A histidine projects from an exposed strand of archaeal ribonuclease P protein component 1, close to a hydrophobic patch bordered by charged side chains. This is the target site for a 63-residue minibinder. All structures and outcomes here are computed, and none rests on a binding measurement.

Target sequence: MSDRKITPLNIAQHELIGLEVEVIESSHPNLIGVKGKVIDETKNLLILELKNGRRVKVPKSICVFRFFISEKHRIVVKGEEIAKSPDERLKKCVKRW

Starting binder: EEFVLRPFSPPDSEESRRRQRAFVRWLRRNGLSLRNMSPAVQRFFRRVFGDEVFEFLLELEDQ

Here is the predicted structure of the unmutated complex.
Amino acid sequence: MSDRKITPLNIAQHELIGLEVEVIESSHPNLIGVKGKVIDETKNLLILELKNGRRVKVPKSICVFRFFISEKHRIVVKGEEIAKSPDERLKKCVKRW
Amino acid sequence: EEFVLRPFSPPDSEESRRRQRAFVRWLRRNGLSLRNMSPAVQRFFRRVFGDEVFEFLLELEDQ
Repeated sequence: MSDRKITPLNIAQHELIGLEVEVIESSHPNLIGVKGKVIDETKNLLILELKNGRRVKVPKSICVFRFFISEKHRIVVKGEEIAKSPDERLKKCVKRW
Repeated sequence: EEFVLRPFSPPDSEESRRRQRAFVRWLRRNGLSLRNMSPAVQRFFRRVFGDEVFEFLLELEDQ
């Protein structure tokens, strides 16, 4: 468990690491209901660790996620909102969004 | 309790501003504060909203 804790050095690099999440909608029906902790993230994927220790690679753009920000509070967001922008130059300029 | 995030685009339209105020009211009603959230949760919201909207939300919260 200590291997997965967020440290001051890596917090900015691992924006979603450590958040509990559930897939509530997906174009891949076998992903619906997958729930776990985000242990890694790439441009296009979340890597979730389930309670049973299995790891699942989940494509962001085809899923809707429920993030658990506390015991009582959840945030629902389309995975395309947390995927890397297709245009990286726009990402640099979109800070004025 | 659950809040559905949708993009605020364009970010400064009348409709977007109403939804931004509603989000801040939802946070208050639930005893939540963006400013006091962990750095990880704040970065999540910055990524979803963009820096300008996130800063505006902080200003709303401070009112």

The binder's first strand pairs with the target backbone at Lys72, Arg74 and Val76. Its first helix and the following loop meet that histidine, His73, while its second helix covers target Leu16, Phe67, Ile75 and Val77. All substitutions are in the binder and are made on the best design so far.

## Design 1

Q: Glu2, on the strand, forms a salt bridge with target Arg66 and lies against Arg74 and Val76. Trp26, in the first helix, touches target His73 and Ile75. What follows from Glu2 to Asp with Trp26 to Arg?

A: The pair is predicted to be tolerated, without advantage, so the starting binder stays. Asp2 keeps the salt bridge but leaves Arg74, Arg26 finds no lasting partner, and the binder shifts. New packing between binder Arg47 and target Arg89 may offset the losses, despite their like charges.

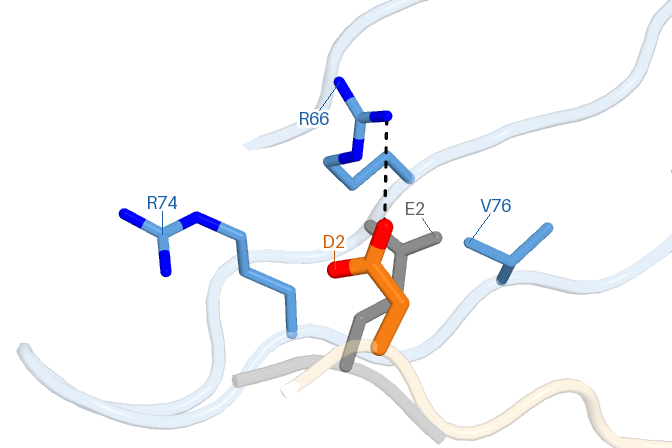
Glu2 to Asp, with the old side chain gray, the new one orange, and target Arg66, Arg74 and Val76 blue. In every panel, a dashed line is a polar contact in that particular model; some don't hold up in repeat predictions, and the text doesn't count them.

## Design 2

Q: Glu2 pairs with target Arg66, while Phe49, in the second helix, has no regular target contact. How does Glu2 to Met with Phe49 to Trp fare?

A: This design is less likely to bind, by the model, and is dropped. It cannot be placed reliably on the target, so contacts offer no explanation. The lost charge or the larger ring could be responsible.

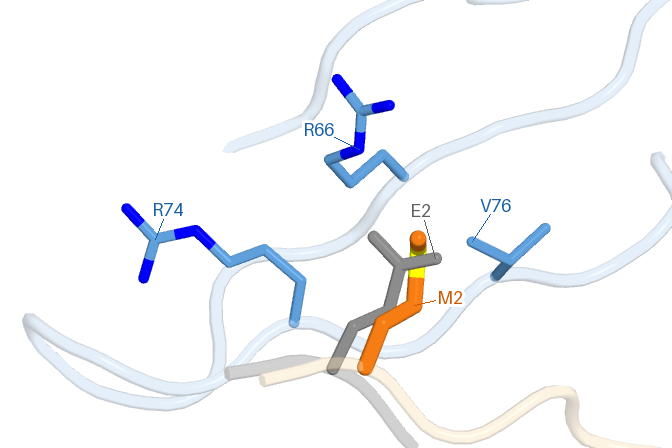
Glu2 to Met beside target Arg66, Arg74 and Val76.

## Design 3

Q: Loop residue Phe8 has no stable target partner, and Pro39, in the second helix, grazes target Ile11. What do Phe8 to Glu and Pro39 to Ile do?

A: The modelled interface improves, and both substitutions are carried forward. Glu8 only brushes target Lys78 and Ile39 makes no persistent contact, so the contacts do not explain the gain.

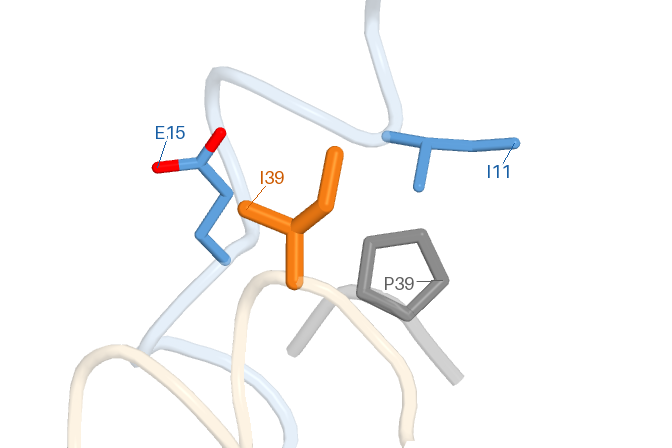
Pro39 to Ile with target Ile11 and Glu15.

## Design 4

Q: Phe44, in the second helix, rests on target Leu16, Phe67, Ile75 and Val77. What is the effect of Phe44 to Met?

A: It is predicted to be advantageous and is kept. Met44 contacts target Leu16, Leu19 and Phe67. Binder Leu5 gains target Val77, binder Arg47 reaches target Leu16, and binder Val48 moves from target Val77 to Glu81. A flexible hydrophobic chain probably lets the helix settle better than a rigid ring does.

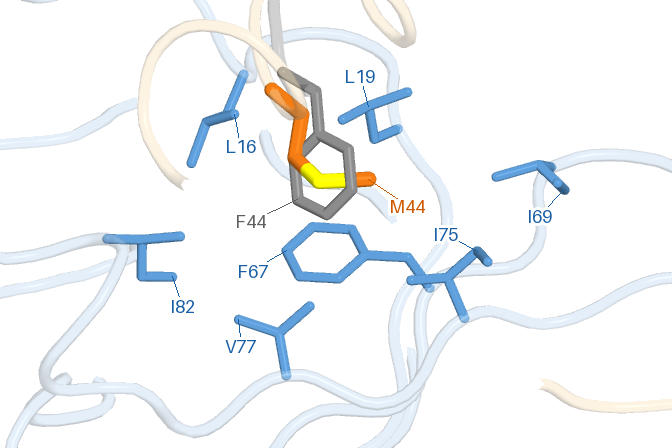
Phe44 to Met among target Leu16, Leu19, Phe67, Ile75 and Val77.

## Design 5

Q: Val48, a helical turn further on, now leans on target Glu81. What does Val48 to Ala do?

A: The modelled interface deteriorates, so valine stays. Ala48 only skims target Val77, Glu81 and Lys84, and binder Arg47 loses its packing against target Glu15. A methyl group seems too small for this space.

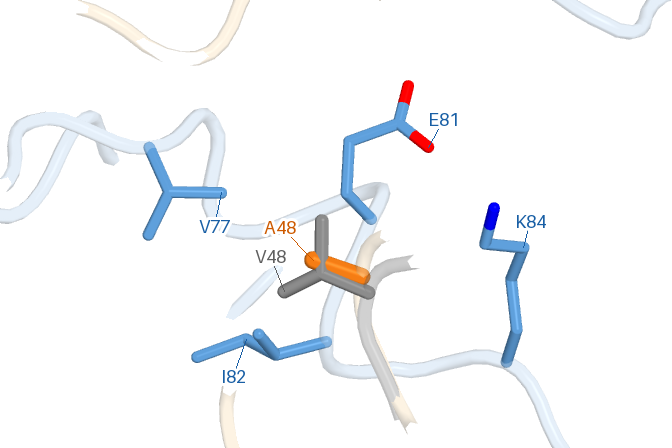
Val48 to Ala near target Val77, Glu81, Ile82 and Lys84.

## Design 6

Q: Strand residue Phe3 forms backbone hydrogen bonds with target Arg74 and Val76. How does Phe3 to Leu fare?

A: It gives a poorer predicted binder and is set aside. Leu3 keeps the backbone bonds and adds contact with target Ile75, while binder Val48 trades target Glu81 for Val77. The cause is unclear, but an added contact evidently need not help.

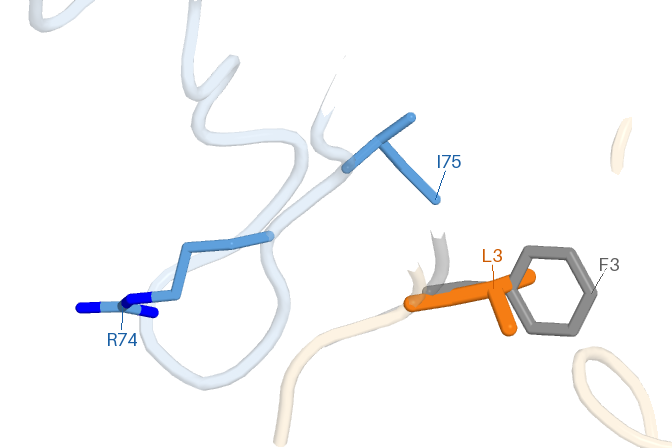
Phe3 to Leu beside target Arg74 and Ile75.

## Design 7

Q: Leu32, in the loop after the first helix, sits against target His73. What follows from Leu32 to Phe?

A: The substitution is predicted to be severely damaging, and leucine remains. Phe32 touches target Ile69 and Ser70 as well as His73, while binder Arg47 loses packing with target Glu15. The ring may be too bulky here, disturbing the fit elsewhere.

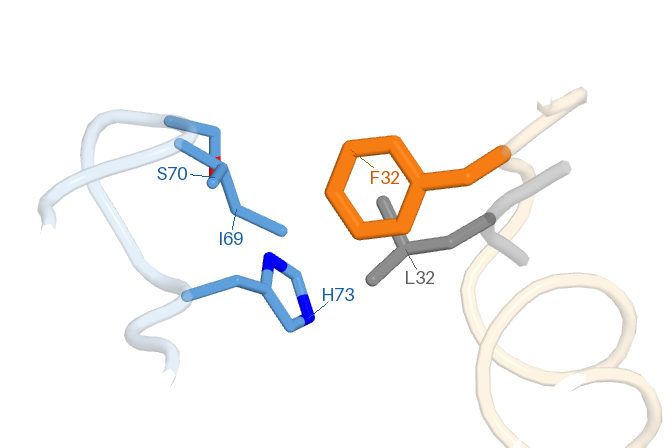
Leu32 to Phe with target Ile69, Ser70 and His73.

## Design 8

Q: Glu1 pairs through its backbone with target Lys72 and Arg74. Arg47, in the second helix, forms salt bridges with target Glu15 and Glu41, close to Lys60, and hydrogen bonds to the backbone of Ala12 and Ile82. What do Glu1 to Asp and Arg47 to Phe do?

A: The modelled interface deteriorates sharply, and neither is kept. Asp1 preserves the strand pairing. Phe47 lies against target Glu15, Ile82, Lys84, Ser85 and Pro86 but cannot make arginine's polar bonds, which is probably the main cost.

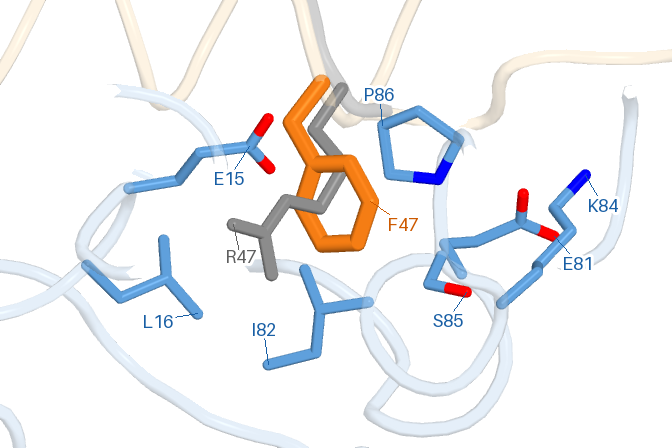
Arg47 to Phe among target Glu15, Ile82, Lys84, Ser85 and Pro86.

## Design 9

Q: Glu1 pairs with the target backbone, Met44 touches target Leu16, Leu19 and Phe67, and Arg47 bridges target Glu15 and Glu41. What comes of Glu1 to Asp, Met44 to Val and Arg47 to Leu?

A: The result is a far poorer predicted binder and is discarded. Asp1 keeps its backbone bonds, Val44 touches target Phe67 and Ile75, and Leu47 reaches only target Ile82. The lost salt bridges are again a likely cause, though the shorter Val44 may contribute.

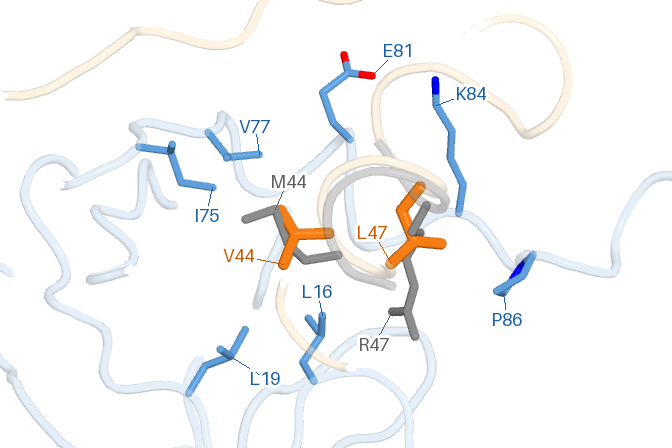
Arg47 to Leu and Met44 to Val with target Leu16, Leu19, Ile75 and Val77.

## Design 10

Q: Glu1 and Phe3 bond to the target backbone between Lys72 and Val76, and Phe23, in the first helix, touches target Ile75. How do Glu1 to Ser, Phe3 to Tyr and Phe23 to Trp fare?

A: By the model, this design is much less likely to bind, and it is dropped. Each new residue keeps its predecessor's contacts, leaving the loss unexplained. The larger aromatic side chains might crowd the binder's own fold.

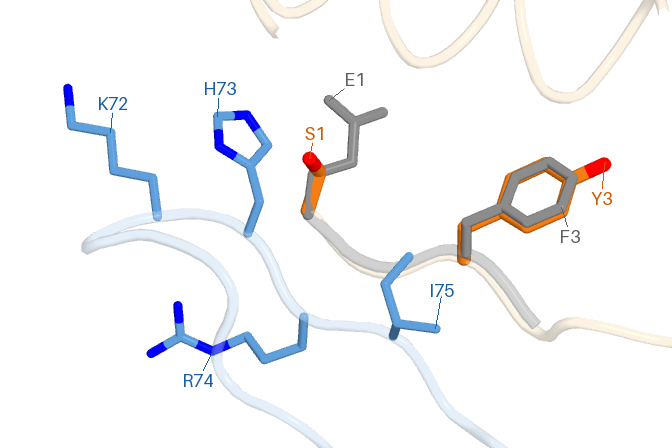
Glu1 to Ser and Phe3 to Tyr along target Lys72, His73, Arg74 and Ile75.

## Design 11

Q: Glu1 pairs with target Lys72 and Arg74, Val4 on the strand touches target Val76, and Val41 in the second helix meets target Ile69. What do Glu1 to Gln, Val4 to Thr and Val41 to Ile do?

A: They give a better predicted binder, which becomes the best design so far. Gln1 adds contact with target His73, Thr4 stays on Val76, and Ile41 reaches target Leu19 as well as Ile69. The extra packing plausibly helps, but no single substitution can be credited.

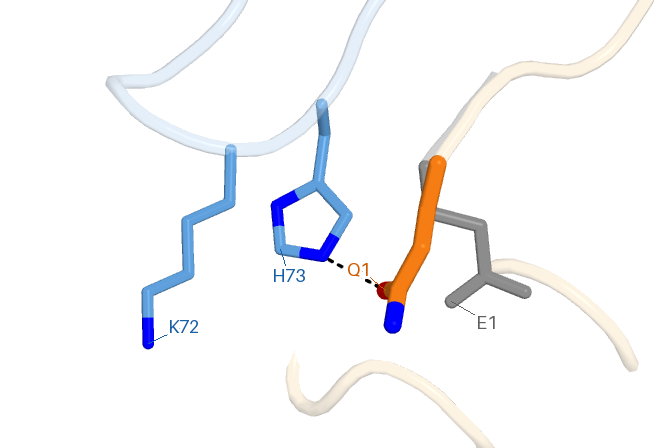
Glu1 to Gln beside target Lys72 and His73.

## Design 12

Q: In the loop after the strand, Leu5 touches target Ile75 and bonds to the Val76 backbone, while Ser9 has no settled contact. Val48 now rests on target Val77 and Glu81, with a backbone hydrogen bond to Lys84. What follows from Leu5 to Ile, Ser9 to Pro and Val48 to Ala?

A: The combination is predicted to be highly damaging and is not kept. Ile5 adds target Val77, Pro9 remains without a partner, and Ala48 hardly reaches the surface. The binder shifts, and its Phe23 leaves target Ile75. Alanine probably leaves a gap, and the loop substitutions may add strain.

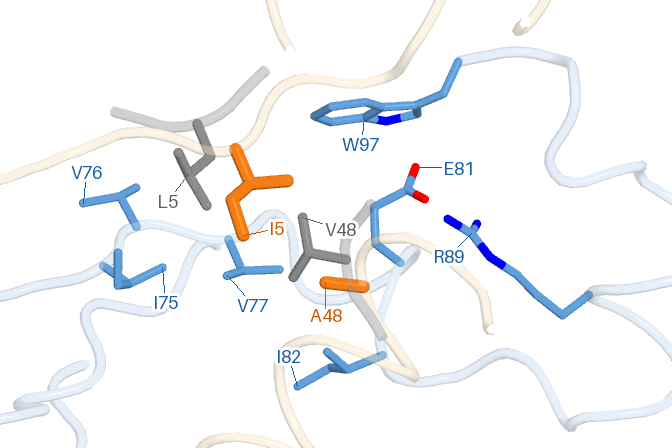
Leu5 to Ile and Val48 to Ala with target Ile75, Val76, Val77 and Glu81.

## Design 13

Q: With Val48 engaging target Val77, Glu81 and Lys84, what does Val48 to Ala do alone?

A: The modelled interface deteriorates, and valine is retained. Ala48 makes only glancing contact with target Val77, Glu81 and Ile82, again suggesting unfilled space. The loss is smaller than in design 12, so the loop substitutions there probably carry a cost too.

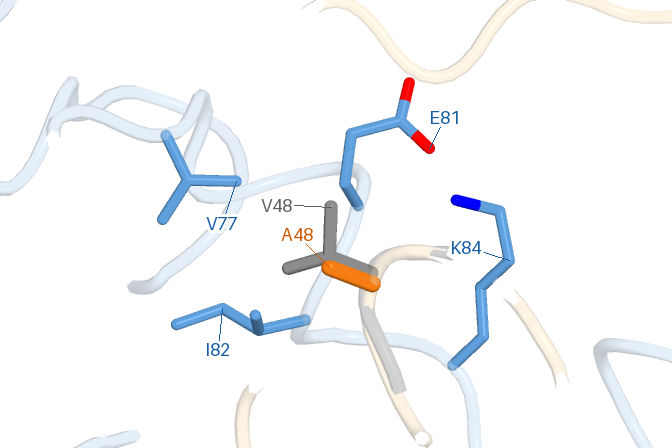
Val48 to Ala facing target Val77, Glu81, Ile82 and Lys84.

## Design 14

Q: Arg47 forms salt bridges with target Glu15 and Glu41, as does Asp51, in the third helix, with target Arg89. How does Arg47 to Tyr with Asp51 to Glu fare?

A: It is a much poorer predicted binder and is set aside. Tyr47 merely lies against Glu15, and Glu51 holds no contact despite keeping its charge. Losing charge pairs at both positions is the likely reason.

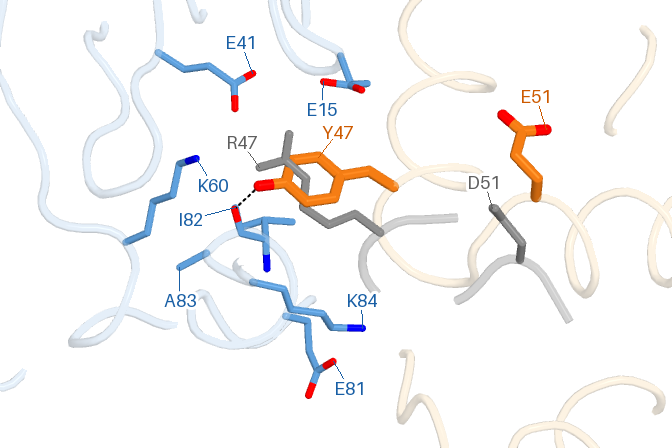
Arg47 to Tyr and Asp51 to Glu with target Glu15, Glu41, Lys60 and Ile82.

## Design 15

Q: Arg43, in the second helix, hydrogen bonds to target Ser2 and touches Glu15. Val48 engages target Val77, Glu81 and Lys84. What do Arg43 to Phe and Val48 to Leu do?

A: The modelled interface deteriorates greatly, so neither goes forward. Phe43 moves to target His14, and Leu48 keeps only Val77. The binder shifts, and its Arg47 loses the bond to target Ala12. Either new side chain could be displacing the helix.

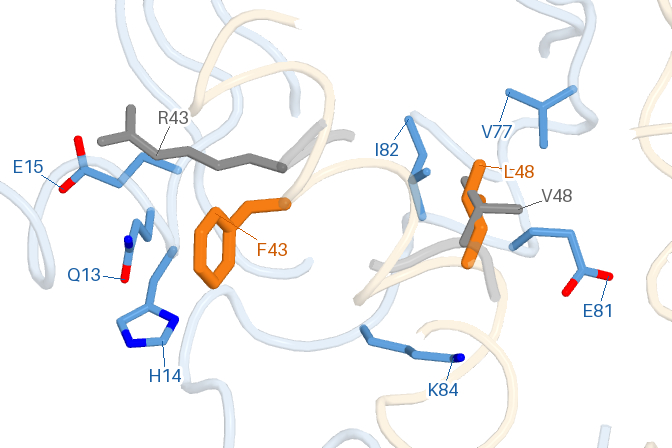
Val48 to Leu and Arg43 to Phe with target His14, Glu15, Val77 and Glu81.

## Design 16

Q: Glu2 forms a salt bridge with target Arg66 and lies against Arg74 and Val76. What is the effect of Glu2 to Gln?

A: It is predicted to be strongly damaging, and glutamate stays. Gln2 keeps the packing but offers Arg66 only a hydrogen bond. Binder Arg47 and Val48 also lose their bonds to target Ala12 and Lys84, respectively. Since glutamine is similar in size, and aspartate is tolerated in design 1, negative charge appears to be what matters.

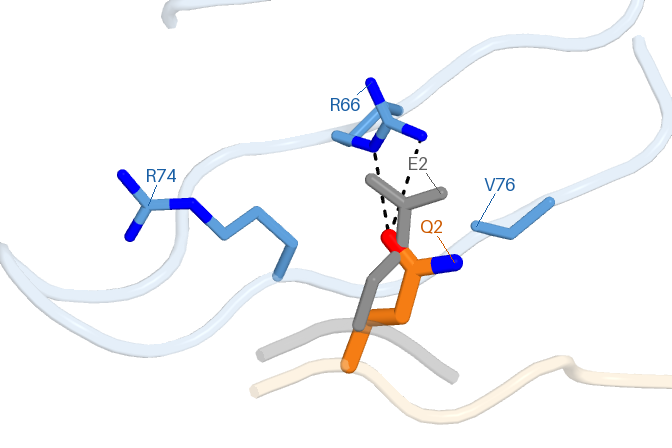
Glu2 to Gln beside target Arg66, Arg74 and Val76.

## Design 17

Q: Arg47 links target Glu15 and Glu41 with the backbone of Ala12 and Ile82. What does Arg47 to Tyr do alone?

A: The design is far less likely to bind, by the model, and arginine is kept. Tyr47 packs broadly and hydrogen bonds to target Arg89 and the Ile82 backbone, but the salt bridges are gone. As with phenylalanine and leucine, a neutral side chain seems unable to satisfy this acidic spot.

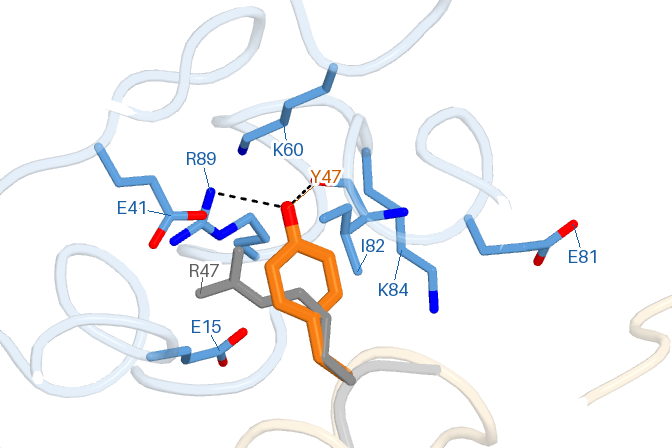
Arg47 to Tyr among target Glu15, Glu41, Ile82, Lys84 and Arg89.

## What the target favors

Design 11 is the best overall, and a far better predicted binder than the start. It carries Glu1 to Gln, Val4 to Thr, Phe8 to Glu, Pro39 to Ile, Val41 to Ile and Phe44 to Met.

Final binder: QEFTLRPESPPDSEESRRRQRAFVRWLRRNGLSLRNMSIAIQRMFRRVFGDEVFEFLLELEDQ

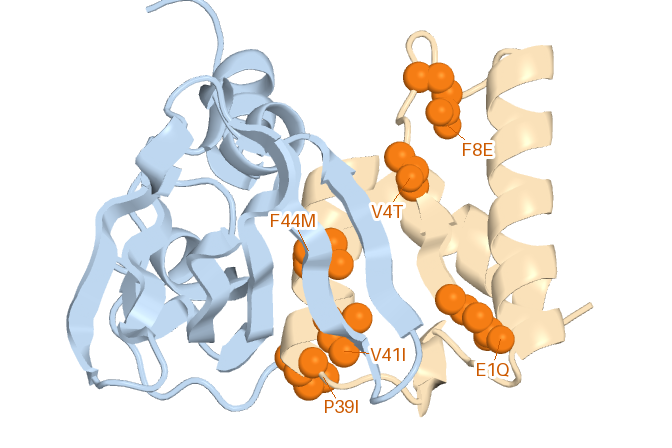
The final complex, with the target pale blue, the binder pale orange, and side chains that differ from the start as orange spheres.

The predictions favor a binder strand paired with the target backbone from Lys72 to Val76, with an acidic side chain at binder position 2 facing target Arg66. They also favor arginine at binder position 47, where it reaches target Glu15, Glu41 and nearby backbone.

Between these charged anchors, fit appears to matter more than size. The preferred binder has flexible Met44 on target Leu16, Leu19 and Phe67, compact Val48 on target Val77 and Glu81, and Leu32 against target His73. Its Gln1, Thr4 and Ile41 are supported only as a group, as are Glu8 and Ile39.

The predictions argue against neutral residues at binder positions 2 and 47, alanine at 48, leucine at 3 and phenylalanine at 32, even where the replacement touches more of the target.